Client: My target is a Trm112 family protein from a Nitrososphaerota archaeon: MNKKMMEMLACPIDKHFPLEIFESNSKEQIVLEGAIYCSKCSRFYPIIEEIPIMLPDELRNKDQDMEFLKRNQSKLPEKIIKQASPWHL

My starting antibody Fv is: VH: EVQLQQSGPGLVKPSQTLSLTCAISGDSVDSDSSVWNWIRQSPSRGLEWLGRTYYYKEWTNDYAVSVKSRITINPDTSKNQFSLQLNSVTPEDTAVYYCARKEPFEGSKFALLHLAVWGQGTMVTVSS VL: QAVVTQPASVSGSPGQSITISCTGTSSDIGRYGFVSWYQQHPGKAPKLIIYEDSERPSGISYRFSGSKSGNTASLTISGLQAEDEANYYCSSTVSRGSFGGGTKVTVL

Co-folded model of the target and the binder:
């Protein structure tokens, strides 16, 4: 994901702008893995293989998201890992 | 349902300040889902983004490098509008000026904001 | 500075299909970018006709379609009509002020 996308990215649930980004793995302007966070609804959206997963809850894959949280728990904030919606560790 | 209505003078003398206003209906200028833009268009430069304003905890302004030293964009929550001021104008600033709203779309697959609502445009001529 | 490139003009006969190209980089058009298309008739504001590479806003005719391959986006107008005679602009959604120079479409 190009970080400049954050300048126009809104929450798919509540349409809140701007969102926050937390990088687990990045190279220059490209985020390879990380999370996008909505401070209004406390939802997180994983970035996996450079692609932000900006989906509503019913289209999310819980098992995939729980694996994402486990492998990133040392690199992402507690508000995402332990507290975020739709699920957390 | 969101509409933008522009106002301001169409003739400005060189070295003076160009001032335009964009009145908003159907949305609030401090909405957390909208970004308010000024764009101009001339035969020599085409479409040129000038700057934006939006509210998140405080007002944020971003300006194009080409005009950054001369431009100010001001929101006004009491009148539900936002304005453009461009100082020290020259004939090269002659253009049609547009205000525009970046907004989320219900069917958006990537959760991006889009320039969907534009004002009617204001032709501004800079001449003595 | 704008980095997206369009042809200056394209023409076609009524009922034909035409395609307008928009070329940039992986960061604005390609893998990490998104494309919008605008139609502008003389004396009017630009009108958004395609967003997120290929999506149409409500009220936009299905005759307008967008696609992308590599770092080149394309706007296709099928069943060309006289009212389609206008200027067409591409823009990168992830870059501020990254408008193409515009393409004048002429209906012969």
């Amino acid at each position: 994901m190009n970080k400049k996308m954050m300048e126009m990215l809104a929450c798919p649930i509540d349409k809140h702008f701007p969102l926050e980004i937390f990088e687990s793995n990045s190279k220059e302007q490209i985020v390879l893995e990380g999370a996008i966070y909505c401070s209004k609804c406390s939802r997180f959206y994983p970035i996996i293989e450079e692609i932000p997963i900006m989906l509503p809850d019913e289209l999310r894959n819980k098992d995939q998201d729980m694996e994402f949280l486990k492998r990133n728990q040392s690199k992402l904030p507690e508000k995402i890992i332990k507290q975020a919606s739709p699920w957390h560790l | 349902e969101v509409q933008l209505q522009q106002s301001g003078p169409g003739l400005v003398k060189p070295s003076q300040t160009l001032s335009l206003t964009c009145a908003i209906s159907g949305d609030s200028v401090d909405s957390d889902s909208s970004v308010w833009n000024w764009i101009r268009q001339s035969p020599s430069r085409g479409l040129e983004w000038l700057g934006r304003t939006y509210y998140y905890k405080e007002w944020t302004n971003d300006y194009a490098v080409s005009v950054k030293s001369r431009i100010t964009i001001n929101p006004d929550t009491s009148k539900n509008q936002f304005s453009l001021q461009l100082n020290s104008v020259t004939p090269e600033d002659t253009a049609v000026y547009y205000c525009a709203r970046k907004e989320p779309f219900e069917g958006s697959k990537f959760a991006l904001l889009h320039l969907a609502v534009w004002g009617q445009g204001t032709m501004v001529t800079v001449s003595s | 500075q704008a980095v997206v490139t369009q042809p200056a003009s394209v023409s076609g006969s009524p009922g034909q299909s035409i395609t307008i190209s928009c070329t940039g980089t992986s960061s604005d058009i390609g893998r990490y970018g998104f494309v919008s298309w605008y139609q502008q008739h003389p004396g009017k504001a630009p009108k958004l006709i395609i967003y997120e590479d290929s999506e149409r806003p409500s009220g936009i005719s299905y005759r307008f379609s967008g696609s992308k391959s590599g770092n080149t986006a394309s706007l296709t107008i099928s069943g060309l009509q006289a009212e389609d005679e206008a200027n067409y602009y591409c823009s990168s959604t992830v870059s501020r002020g990254s408008f193409g120079g515009g393409t004048k479409v002429t209906v012969l």

How does it sit?

Consultant: Numbering each chain sequentially, heavy A111 and L113 in CDR-H3 form backbone hydrogen bonds with target A10 and M8, while heavy L112 lies against target M5, M8 and L9. Heavy Y54 and Y56 cover target H16 to P18, and heavy R52 bonds to the backbone of target E7. Light R31 and Y32 meet target E50. All structures and binding effects here are computational predictions, not measurements.

Client: What does heavy Y54S + light Y32K do in round one?

Consultant: It is predicted to bind far more weakly. Heavy Y54 rests on target F17 and P18, while light Y32 touches target I30 and hydrogen-bonds to E50. The variant cannot be placed reliably. Losing aromatic packing may be why, but neither substitution is isolated.

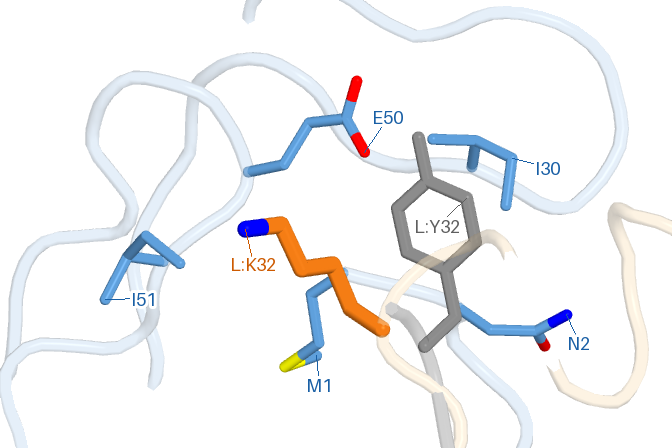
Light Y32K, old side chain gray and new orange, with target N2, I30 and E50 in blue. In every panel, a dashed line is a polar contact in that particular model; only those that persist from model to model count as bonds in the text.

Client: And heavy K102M + heavy A111M + light R96L?

Consultant: The modelled interface improves greatly, making this the incumbent. Heavy M102 packs against target M8, which the lysine only grazes. Light L96 joins it there, giving up a salt bridge to target E7. Heavy M111 keeps the backbone bond and trades packing on target M54 for A10. A more hydrophobic enclosure for target M8 plausibly helps, though the three substitutions share the credit.

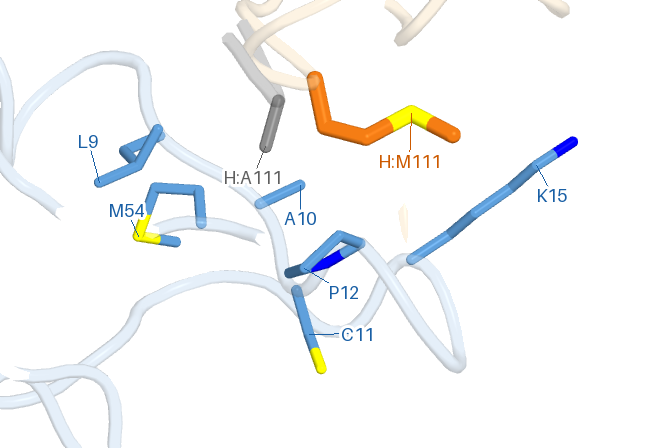
Heavy A111M beside target A10, P12 and M54.

Client: What about heavy M111Y + heavy L112I?

Consultant: Predicted binding weakens. Heavy Y111 preserves the methionine's contacts, but heavy I112 reaches only target M5, losing M8 and L9. Isoleucine branches closer to the backbone and may fit this patch less well, although the tyrosine could also contribute.

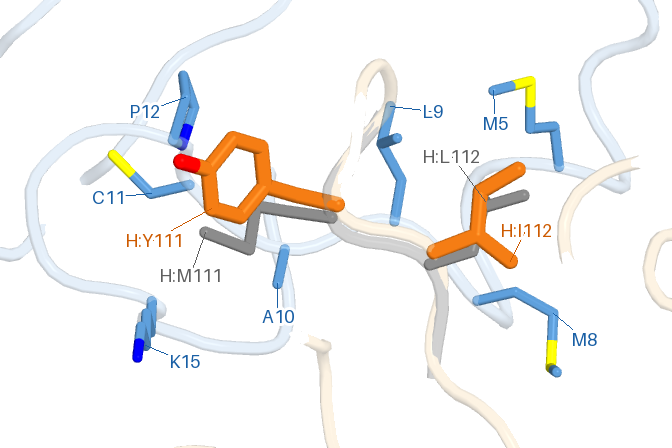
Heavy M111Y + heavy L112I with target M5, M8, L9, A10 and P12.

Client: Round four is heavy F110Y + light S95P.

Consultant: This pair is predicted to bind more tightly and carries forward. Heavy Y110 stays on target M5 but leaves P52. Light P95, like the serine, only brushes target K4, which neighbouring light V94 now packs against. Proline may steady that loop, but the contacts offer no clear explanation.

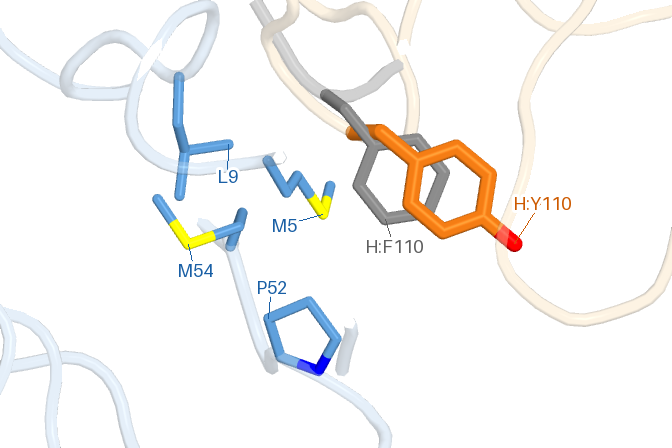
Heavy F110Y near target M5, L9, P52 and M54.

Client: How does heavy R52V + heavy Y56T + heavy L113Y fare?

Consultant: The modelled interface deteriorates sharply. In the incumbent, heavy R52 bonds to target E7, heavy Y56 to target S39, and heavy L113 fits against target M8 and F17. The variant has no dependable placement, so lost bonds and crowding by tyrosine are only possibilities.

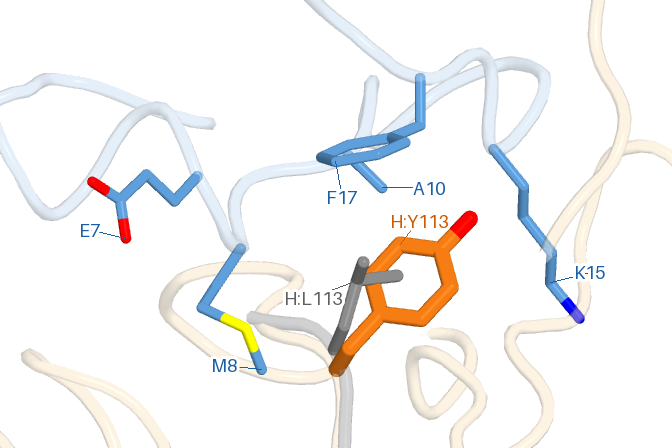
Heavy L113Y with target M8, A10 and F17.

Client: And heavy Y56S alone?

Consultant: Predicted binding is essentially unchanged, so the incumbent stays. Serine gives up the packing on target H16 and P18 and the bond to S39, while light V94 gains contact with target M8. That ring appears dispensable despite its contacts.

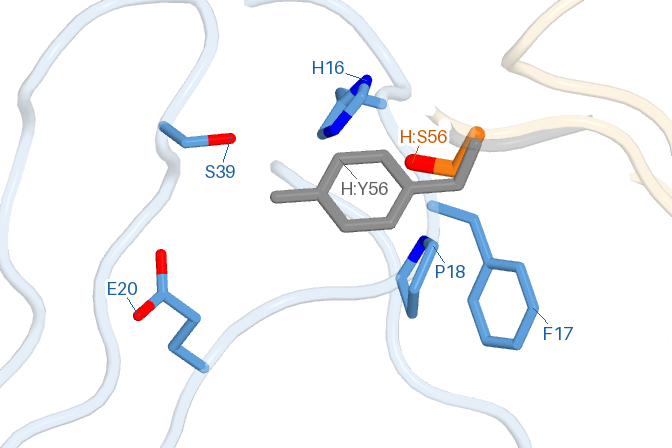
Heavy Y56S beside target H16, P18 and S39.

Client: What comes of heavy Y110M + heavy L112M?

Consultant: The modelled interface holds about level, and neither is kept. Heavy M110 still touches target M5, while heavy M112 only skims target M8 and L9. New packing by heavy R52 on target E7 and heavy M111 on target A10 may compensate.

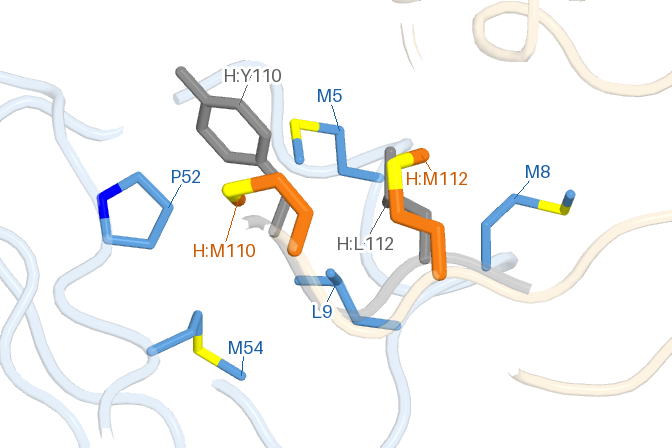
Heavy Y110M + heavy L112M among target M5, M8, L9 and P52.

Client: Round eight pairs heavy R52H + heavy M102F.

Consultant: Much weaker binding is predicted. Neither new residue holds a stable contact, so the bond to target E7 and this position's packing on target M8 both go. Histidine may be too short, and phenylalanine too rigid to replace heavy M102.

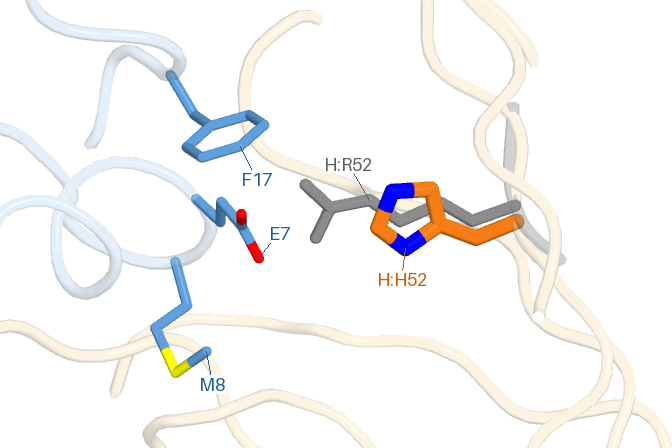
Heavy R52H near target E7, M8 and F17.

Client: What about heavy M102D + heavy M111N?

Consultant: The modelled interface deteriorates severely, with no trustworthy pose. The incumbent's methionines lie against target M8 and P12. Shorter, polar replacements probably suit those nonpolar surfaces poorly, especially aspartate, whose charge is costly to bury.

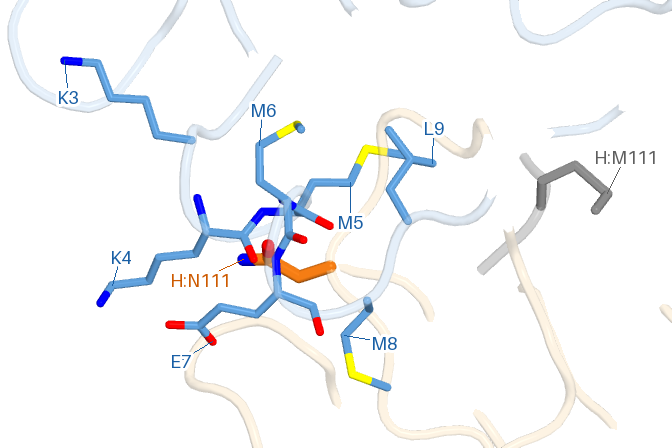
Heavy M111N, with the variant laid onto the incumbent's pose and target K3 to L9 drawn.

Client: And heavy K109E?

Consultant: It is predicted to bind more tightly and becomes the incumbent. Either side chain only grazes target M54, so direct contact does not explain the gain. Elsewhere, heavy Y110 adds target L9 and P52, and heavy S33 bonds to the backbone of target K15, which loses its salt bridge to heavy E106. The charge reversal may resettle the loop.

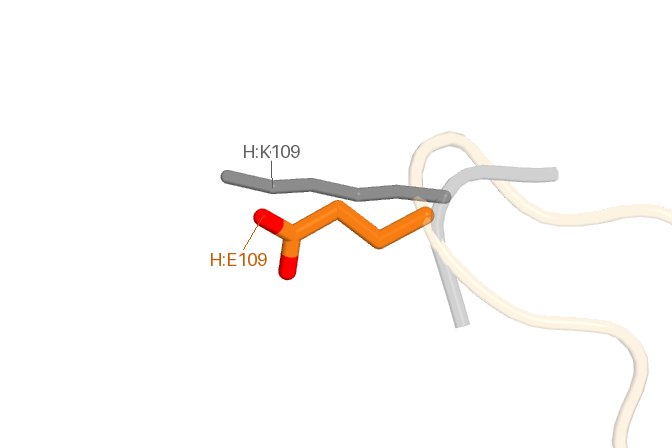
Heavy K109E, with no target residue close enough to draw.

Client: What does light T93S do?

Consultant: The modelled interface deteriorates. Serine still touches target M8, but heavy M102 no longer does. Threonine's methyl group may help organise the packing around that target side chain.

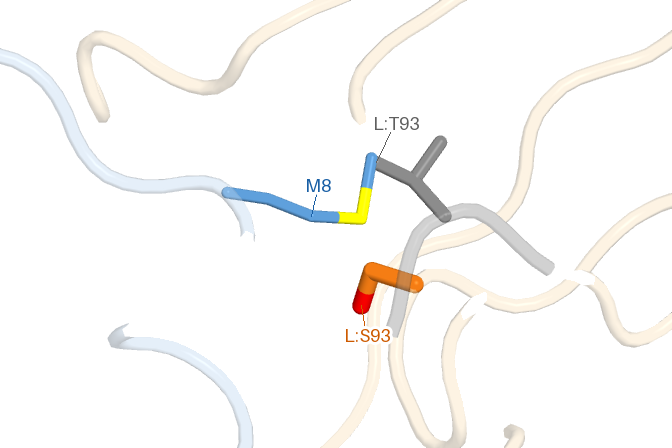
Light T93S beside target M8.

Client: Round twelve is light Y32Q + light L96H.

Consultant: Predicted binding stays about the same, and the incumbent stands. Light Q32 leaves target I30 and E50 and bonds to the backbone of N2. Light H96 retains target M8 and adds a hydrogen bond to E7. Gains and losses may cancel.

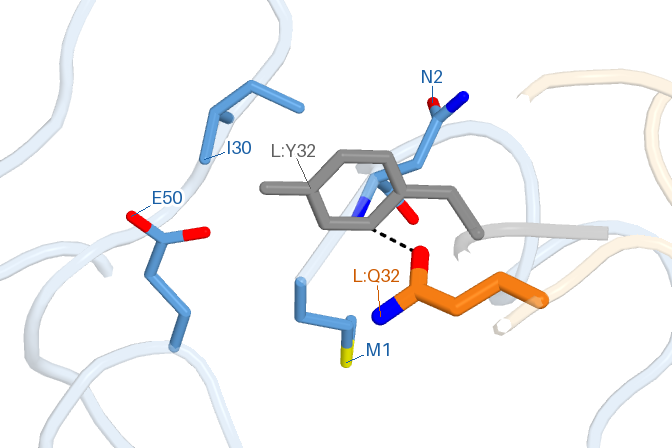
Light Y32Q with target N2, I30 and E50.

Client: How about heavy Y110E + heavy L113D?

Consultant: This variant is predicted to bind far more weakly, and its placement is uncertain. Heavy Y110 covers target M5, L9, P52 and M54, and heavy L113 covers target M8 and F17. Carboxylates are probably poor partners for such hydrophobic surfaces.

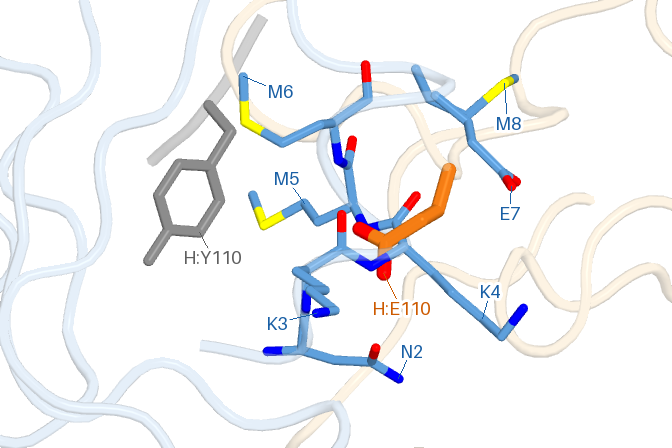
Heavy Y110E, with the variant overlaid on the incumbent's pose and target N2 to M8 drawn.

Client: And heavy R52L by itself?

Consultant: Predicted binding falls steeply. Leucine's side chain cannot make arginine's hydrogen bond to the backbone of target E7, and acidic heavy D62 now sits near that glutamate. Heavy M102 and Y110 also lose packing. Arginine likely supplies both reach and charge balance, consistent with the valine and histidine rounds.

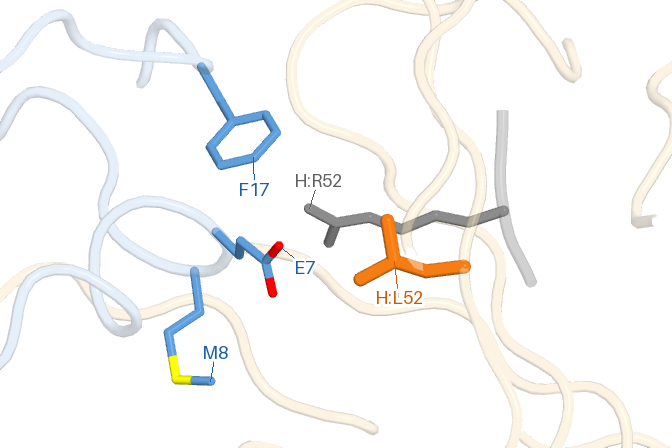
Heavy R52L near target E7, M8 and F17.

Client: What happens with heavy M111N + light R31D + light P95G?

Consultant: The modelled interface deteriorates greatly. Heavy N111 keeps the backbone bond and contact with target P12, but stops packing on A10 and K15. Light D31 forfeits the salt bridge to target E50, and light G95 has no lasting contact. Lost packing, charge repulsion and a looser loop could each contribute.

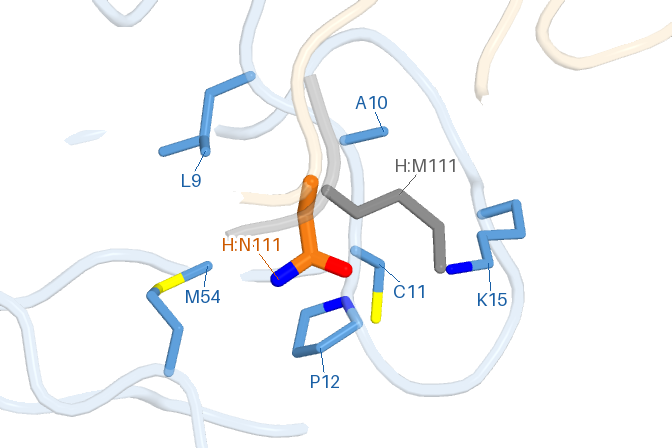
Heavy M111N beside target A10, P12 and K15.

Client: And heavy P104I + heavy M111N + light L96P?

Consultant: Weaker binding is predicted. Heavy I104 and light P96 retain their predecessors' contacts, while heavy N111 again sheds packing on target A10 and K15, and heavy Y110 loses target M5 and L9. Every variant containing heavy N111 fares worse, but none isolates it.

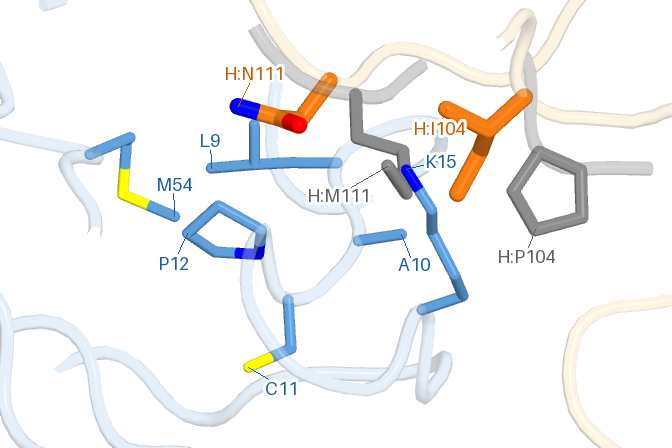
Heavy P104I + heavy M111N with target A10, P12 and K15.

Client: Which design comes out best?

Consultant: The one carrying heavy K102M + K109E + F110Y + A111M and light S95P + R96L. Its interface is confidently modelled, and it is predicted to bind far more tightly than the start: VH: EVQLQQSGPGLVKPSQTLSLTCAISGDSVDSDSSVWNWIRQSPSRGLEWLGRTYYYKEWTNDYAVSVKSRITINPDTSKNQFSLQLNSVTPEDTAVYYCARMEPFEGSEYMLLHLAVWGQGTMVTVSS VL: QAVVTQPASVSGSPGQSITISCTGTSSDIGRYGFVSWYQQHPGKAPKLIIYEDSERPSGISYRFSGSKSGNTASLTISGLQAEDEANYYCSSTVPLGSFGGGTKVTVL

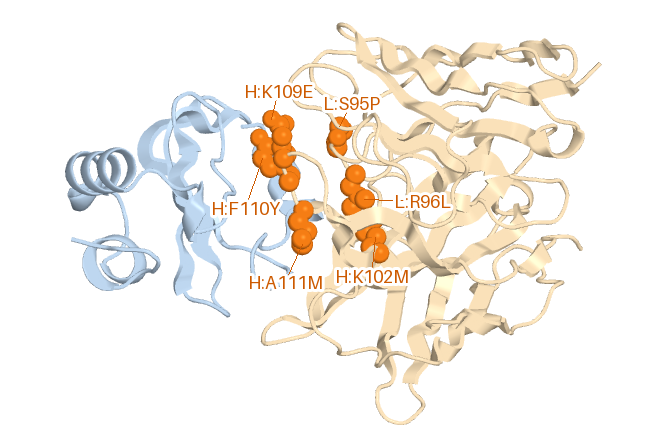
The final complex, target pale blue and binder pale orange, with side chains that differ from the start as orange spheres.

Client: So what does this target want from a binder?

Consultant: The predictions favor hydrophobic cover for target M5, M8 and L9. Heavy M102, L112 and L113 and light T93 and L96 surround target M8, while heavy Y110 spreads over the adjoining patch. Heavy 111 and 113 supply backbone hydrogen bonds, with methionine and leucine the favored side chains, although most of these preferences come from combined substitutions.

Single substitutions support a long, positive arginine at heavy 52, threonine over serine at light 93, and glutamate over lysine at heavy 109. Heavy 56 tolerates serine, and light 32 and 96 accept glutamine and histidine together. The predictions argue against replacing heavy R52 and, less directly, against acids at heavy 102, 110 and 113, asparagine at heavy 111, and giving up heavy Y54's ring or light R31's positive charge.